The starting design is an 82-residue minibinder that lays a short strand and a helix against tRNA(adenine(34)) deaminase from Candidatus Pelagibacteraceae.

Target sequence: MKNNFEVLYQDSLKAFKNNEVPVSALIYDPQKKKIISKAYNTNNKDNNPCSHAEISAIIKSCKKLKQKRLDGYDLYSTLEPCLMCSSVIFASKIRRVYFAIEDKKIGAMVNNYKLALSKHINHKIDVYYGFCEEKFSKLISNFFKKKR

Starting binder: NDDDEAALNGDDYAGMTPRERRLFVELMRLADQISAAAAPRAAVVLRFPPSVKDDLEDWVAHARRQLAIALREQAERERRQQ

Co-folded model of the target and the binder:
């Protein structure tokens, strides 16, 4: 097994090779110490604004587990979840979010709306971030340089 | 090194050295302890500082410092509640 950020990096490379923003996510079971699902960005391929890696990983995990909630499961992501993805993460009752890099433009967990700190949200989620920032930042930067 | 495979049976840590496996498990245990020491119903939001080589030892050391802070704060809260 590889650490979860190594797994995210390899899946982000798959997105890169498919001309998608190199972002990936996975759902982790901390009790069984196993990855339940992983996904990478497919927005362009699917023509679907909801086809973010975080949402895809959540959907895959719910299908595998045959349940609507992910209580006690963790989400790992390369990039800070946006408002749409953060809303789905809270609705899924995820225990904890780990992410590599902040998204100061559209991230919603610790930037902008700061949903992790919101006293209006009934479900509490712990957020840990800053892991492998340089490695993932370079991958995203390289993607946008090639597109320009 | 300890017998890390026996201690880690049933998990997906193949591809790490025994030391890396122990450090990763320790990091996750420290995160759990920080969360448990937090104020009731308060979310833990922690940024890990940049590491030049993304070194598990640096992240574990940071988590240990954060746990020490969380435990001091917990003890202080409990004194105020008595």
């Amino acid at each position: 097994m590889k650490n979860n950020f190594e797994v995210l990096y390899q899946d982000s490379l798959k997105a890169f090779k498919n001309n998608e923003v190199p972002v990936s996510a996975l759902i982790y079971d901390p009790q069984k110490k196993k990855i339940i699902s992983k996904a990478y960005n497919t927005n362009n391929k699917d023509n679907n604004p909801c086809s973010h890696a975080e949402i895809s990983a959540i959907i895959k995990s719910c299908k595998k587990l045959k349940q609507k909630r992910l209580d006690g499961y963790d989400l790992y992501s390369t990039l800070e979840p946006c408002l749409m993805c953060s809303s789905v993460i809270f609705a899924s009752k995820i225990r904890r979010v780990y992410f590599a890099i902040e998204d100061k433009k559209i991230g919603a967990m610790v930037n902008n709306y700061k949903l992790a700190l919101s006293k209006h949200i009934n479900h509490k989620i712990d957020v840990y971030y800053g892991f492998c920032e340089e490695k993932f930042s370079k991958l995203i930067s390289n993607f946008f340089k090639k597109k320009r | 090194n300890d017998d890390d495979e026996a201690a880690l049976n049933g998990d997906d840590y193949a591809g790490m050295t025994p030391r890396e496996r122990r450090l990763f498990v320790e990091l996750m245990r420290l995160a759990d302890q920080i969360s448990a020491a937090a104020a009731p119903r308060a979310a833990v939001v922690l940024r890990f500082p940049p590491s030049v080589k993304d070194d598990l030892e640096d992240w574990v050391a940071h988590a240990r410092r954060q746990l020490a802070i969380a435990l001091r704060e917990q003890a202080e809260r409990e004194r105020r509640q008595q």

Binder residues 44 to 48 pair, backbone to backbone, with target V127 and Y129. From the binder's second helix, A31 rests on target Y128 and D32 forms salt bridges with target R95 and R96. Binder D54 and W59 cover the target loop around C132. All structures and effects described here are a structural model's predictions, plausible but untested by experiment. Each mutant is built on and compared with the reference, the best design so far.

What does S35P/F48P do, given that S35 hydrogen-bonds to target R96, D126 and Y128, while F48 pairs with target Y129 and lies against Y128 and F131?

Predicted binding is reduced, and the start remains the reference. No reliable placement emerges. Proline lacks a backbone NH, so it probably disturbs the helix at 35, the strand pairing at 48, or both.

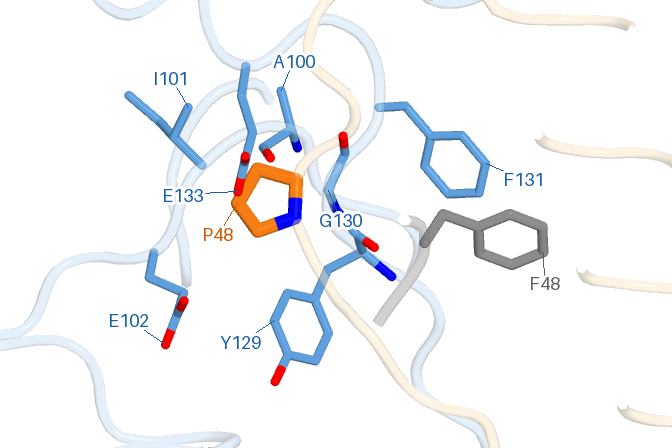
F48P overlaid on the reference pose near target Y129 and F131, with the old side chain gray, the new one orange and target residues blue. Here and below, any dashes link polar atoms that lie close in one sampled model; the description keeps to bonds found in a majority of the models.

How does D12L/R47I fare, when D12 only grazes target K2 and K34, and R47 rests on target Y129 and forms salt bridges with E102 and E133?

It scores below the reference, and its bound position is uncertain. Isoleucine suits a strand but cannot pair with acidic side chains, a plausible cost, though D12L may contribute.

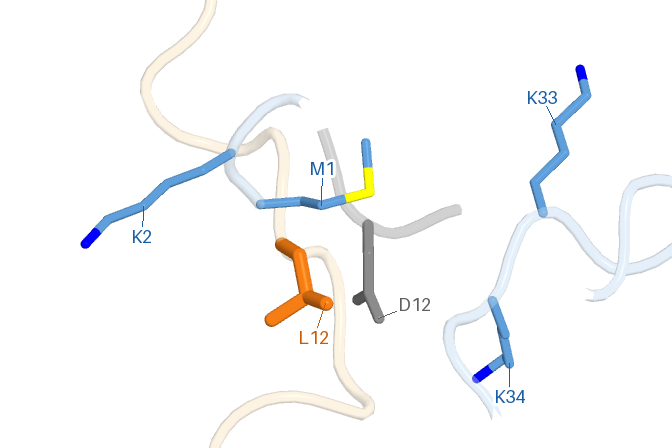
D12L overlaid on the reference pose near target K2 and K34.

What follows from D12G/A31F, which alters the same loop aspartate and the helix alanine resting on target Y128?

Predicted binding is greatly improved, and this mutant becomes the reference. F31 keeps the backbone hydrogen bond to target Y128 and nestles among Y98, Y128 and F131, whereas G12 merely brushes target V7. Filling that aromatic patch is the likelier explanation, although the substitutions are not tested separately.

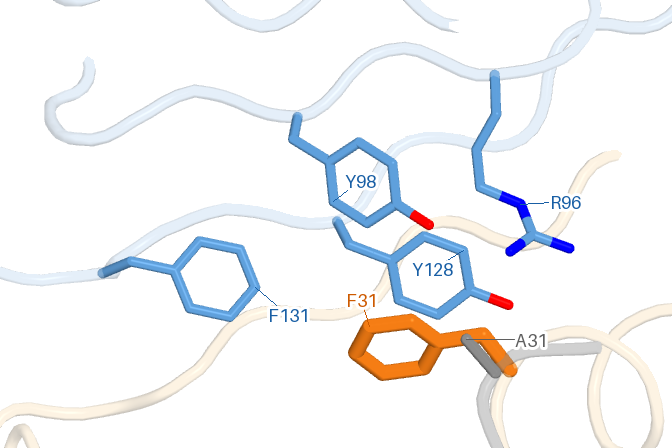
A31F beside target Y98, Y128 and F131.

What about A14D/W59F, where loop residue A14 has no lasting partner and W59, in the third helix, covers target F131 and C132?

Predicted affinity is lower. The backbone of D14 hydrogen-bonds to target N3, and F59 touches target M1 and F131 but no longer C132. The smaller ring may cover this loop less completely.

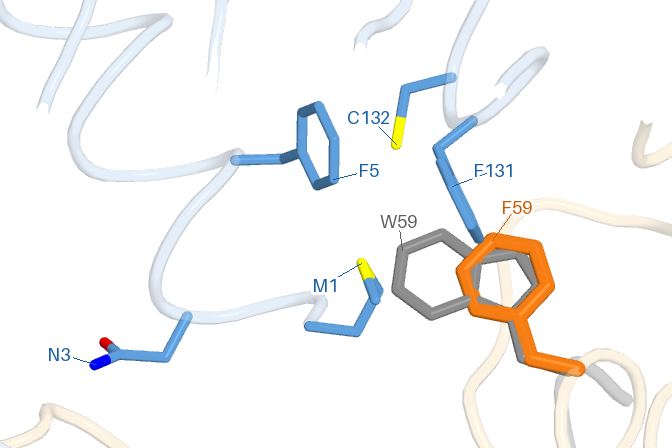
W59F near target M1, F131 and C132.

How does S35T/L46D compare, with S35 bonded to target R96, D126 and Y128, and L46 paired with target V127 and Y129 while leaning on Y128?

It is predicted to bind more weakly. T35 bonds only to target D126, and binder F31 loses its backbone bond to target Y128. D46 preserves the strand's contacts, but a charge may be costly against an aromatic ring, and threonine is less comfortable in a helix.

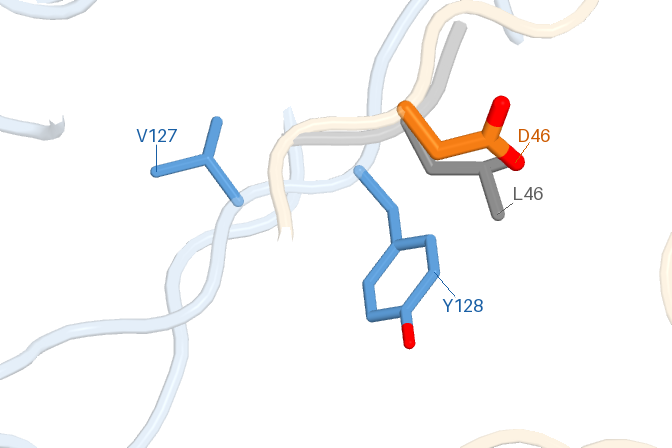
L46D beside target V127 and Y128.

What happens with A42V/A43L, in the loop before the strand, where A42 skims target K124 and D126 and A43 sits against K124?

The predicted effect is strongly negative. V42 hardly reaches target K124, and L43 contacts target I125 instead. This loop may accommodate bulkier hydrophobic side chains poorly, though the contacts alone do not explain so large a drop.

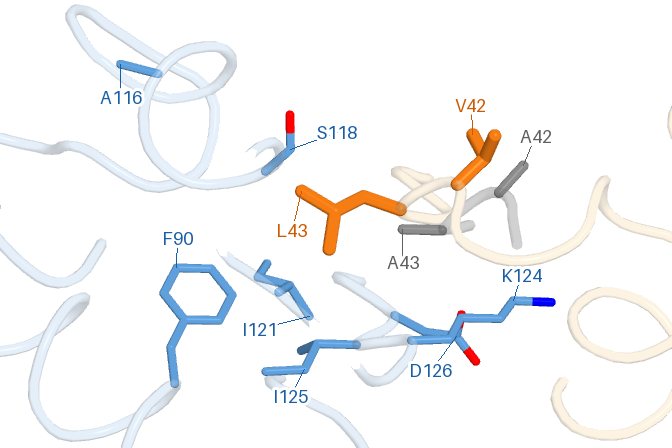
A42V/A43L near target K124, I125 and D126.

What does A7D/A43S do, with A7 in the first helix making no stable contact and A43 against target K124?

Predicted binding is essentially unchanged, so the reference stays. D7 finds no partner, while S43 hydrogen-bonds to the backbone of target A116 and I125. Serine seems small enough to fit, and its new bonds may only repay those it gives up with water.

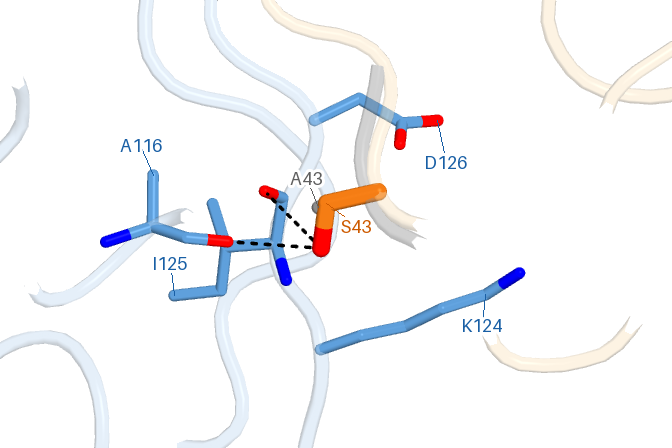
A43S near target A116, K124 and I125.

How does F31L/L46A fare, given that F31 meets target Y98, Y128 and F131, and L46 leans on target Y128 from the paired strand?

It scores far below the reference. L31 retains target Y98 and Y128 but loses F131, while A46 keeps the strand's contacts. Both side chains shrink, which probably loosens the packing around target Y128.

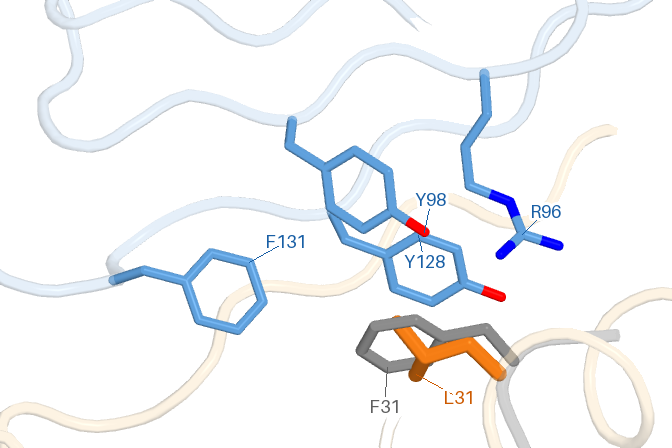
F31L beside target Y98, Y128 and F131.

What comes of A14L/A43E, which replaces one loop alanine with no steady partner and another touching target K124?

Predicted affinity is much lower. L14 remains unengaged, and E43 lies against target A116 and K124 without forming a salt bridge. Binder V45 also loses target V110. A long, charged residue may fit poorly at 43, consistent with a preference for small ones there.

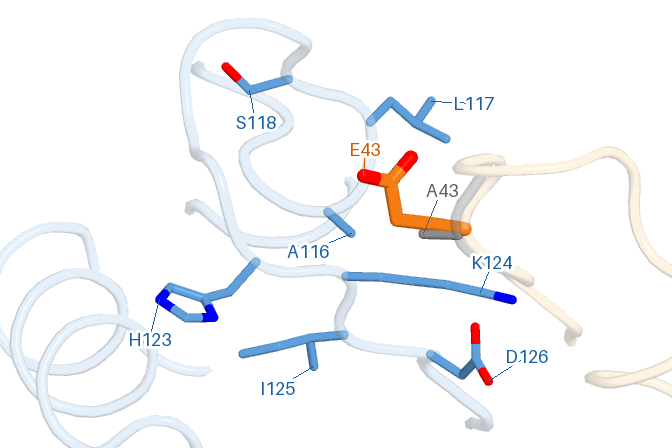
A43E near target A116 and K124.

What about A43L/V45D, where A43 touches target K124 and strand residue V45 sits against target V110 and L117?

Predicted binding is sharply reduced, with no trustworthy bound arrangement. Aspartate would bring a charge to a hydrophobic patch and is a poor strand former. Leucine at 43 has already appeared in an unfavorable mutant, so either could be responsible.

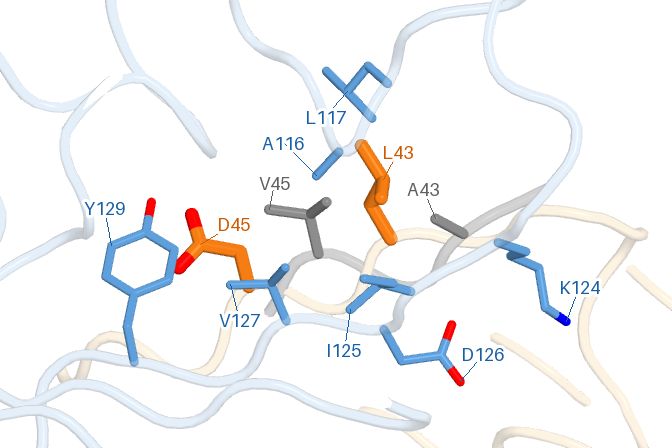
A43L/V45D overlaid on the reference pose near target L117, K124 and V127.

How does F31Y/W59E compare, when F31 lies among target Y98, Y128 and F131, and W59 covers target F131 and C132?

It is predicted to bind far more weakly and cannot be placed with confidence. Glutamate removes a broad aromatic surface, and tyrosine's hydroxyl might be buried without a partner. Neither explanation can be checked against contacts.

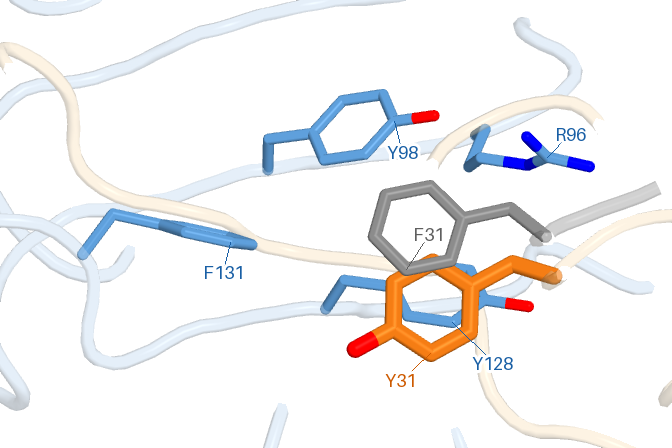
F31Y overlaid on the reference pose beside target Y98, Y128 and F131.

What happens with I34M/L46V, where helix residue I34 grazes target Y128 and L46 leans on the same ring from the strand?

Predicted affinity is higher, and both substitutions pass into the reference. M34 still only grazes target Y128, and V46 keeps leucine's contacts. Binder E20 gains a salt bridge with target K2, and binder F48 regains target Y128. Valine's preference for strands may steady the pairing, though methionine could share the credit.

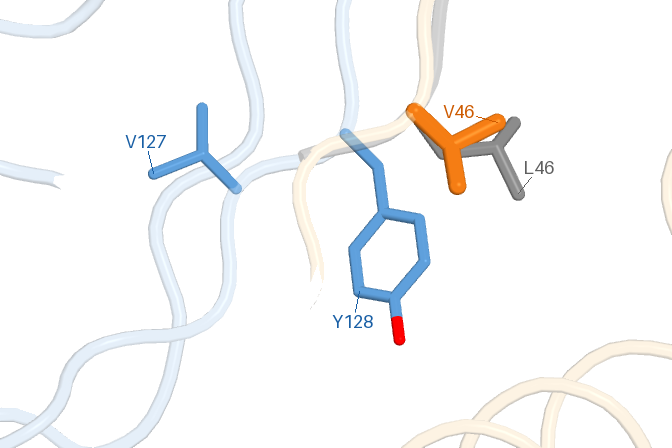
L46V beside target V127 and Y128.

What does A42V/D54E do, with A42 just reaching target K124, and loop residue D54 touching target C132 and hydrogen-bonding to its backbone?

The predicted effect is negative. V42 makes a backbone hydrogen bond to target K124, but E54 touches target C132 without bonding to it, and binder E20 loses its salt bridge. Glutamate's extra carbon may carry the carboxylate past its partner.

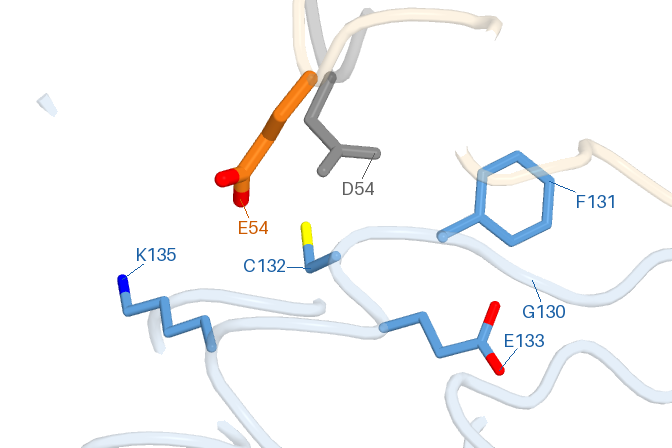
D54E near target F131, C132 and E133.

What follows from R41G/D55T, two loop substitutions, where R41 brushes target K124 and D55 has no lasting contact?

This mutant scores above the reference and replaces it. G41 also only brushes target K124 and T55 has no partner, so the contacts do not explain the gain. Removing a positive charge near that lysine, or freeing the loop, might help.

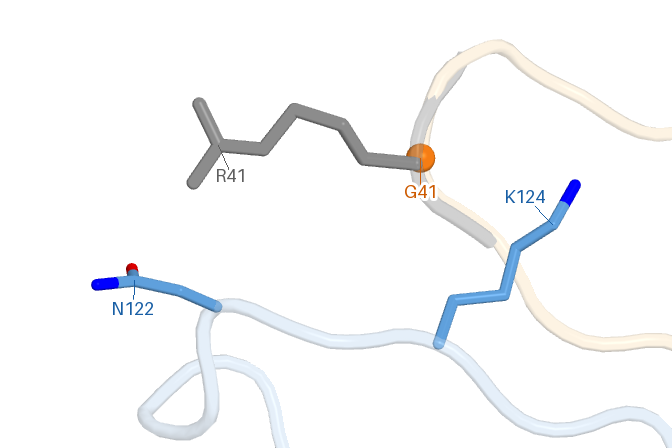
R41G near target N122 and K124.

How does F31V/D54H fare, now that F31 lies against target M1, Y98 and Y128, and D54 bonds to the backbone of target C132?

Predicted binding is greatly reduced, and the binder shifts. V31 contacts target R96, Y98 and Y128 but not M1, while H54 has no stable partner. Valine is smaller than phenylalanine and less suited to a helix, so two anchors may be weakened together.

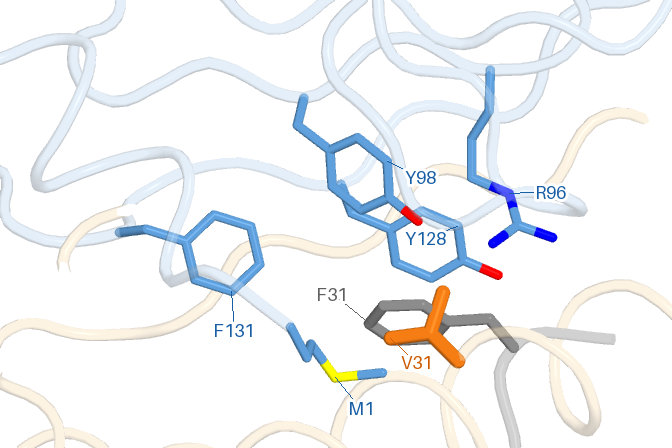
F31V among target M1, R96, Y98 and Y128.

What comes of D11W/A42D, where loop residue D11 has no steady contact and the backbone of A42 bonds to target K124?

Predicted affinity is about the same, and the reference is kept. W11 lies against target K2, V7 and Q10, and D42 forms a salt bridge with target K119. However, binder F24, L27 and F31 all lose target M1, so gains and losses may cancel.

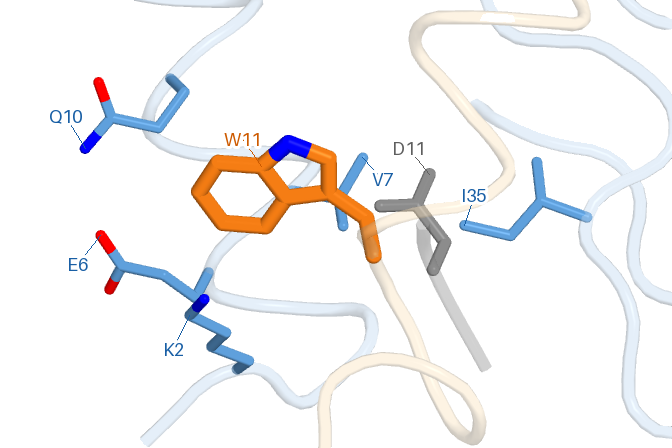
D11W near target K2, V7 and Q10.

How does M16D/F31I compare, with loop residue M16 against target N3 and F31 against target M1, Y98 and Y128?

It is predicted to bind much more weakly. The binder moves, and D16 touches target K2. I31 meets target R96, Y98 and Y128 but loses M1 and the backbone bond to Y128. A branched aliphatic side chain again seems a poor replacement for the flat ring, although M16D may add to the loss.

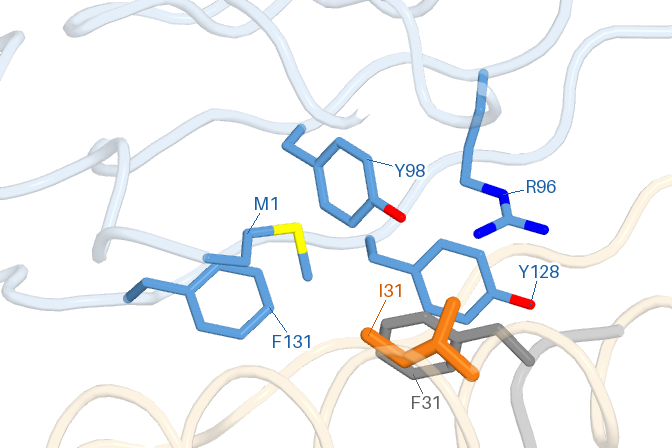
F31I among target M1, R96, Y98 and Y128.

Which design comes out best overall?

It is D12G/A31F/I34M/R41G/L46V/D55T, which has a confidently modelled interface and is predicted to bind far more tightly than the start.

Its sequence: NDDDEAALNGDGYAGMTPRERRLFVELMRLFDQMSAAAAPGAAVVVRFPPSVKDTLEDWVAHARRQLAIALREQAERERRQQ

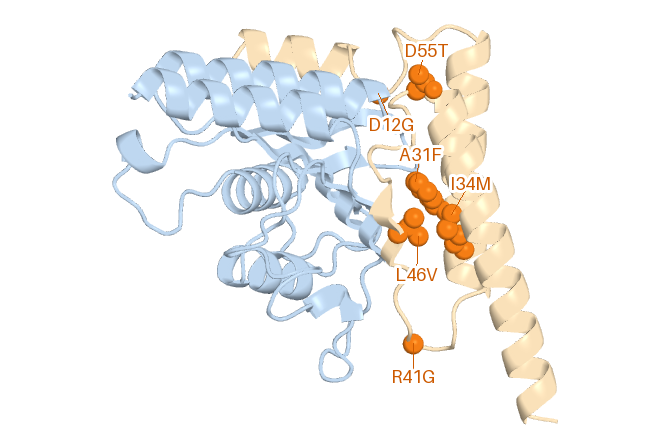
The whole final complex, with the target pale blue, the binder pale orange and side chains that differ from the start as orange spheres.

What does this target want from a binder?

The predictions favor backbone pairing of binder residues 44 to 48 with target V127 and Y129, supported by hydrophobic side chains: valine at 45 for target L117, valine at 46 for target Y128, and phenylalanine at 48 for target Y128 and F131. Alongside the strand, they favor phenylalanine at 31 against target Y98 and Y128, and tryptophan at 59 over target F131 and C132. The preferred design also keeps its polar partners, with binder D32 facing target R95 and R96, binder S35 bonded to target D126, binder R47 facing target E102, and a short aspartate at 54 reaching the backbone of target C132. Position 43 fares best when small, as alanine or serine.

Because the substitutions come in pairs, each single preference is an inference. With that caution, the predictions argue against proline in the contacting helix or strand, acidic residues at 45, 46 or 59, smaller aliphatic residues at 31, and bulk at 43. They also show no benefit from added peripheral contacts when existing packing is lost in exchange.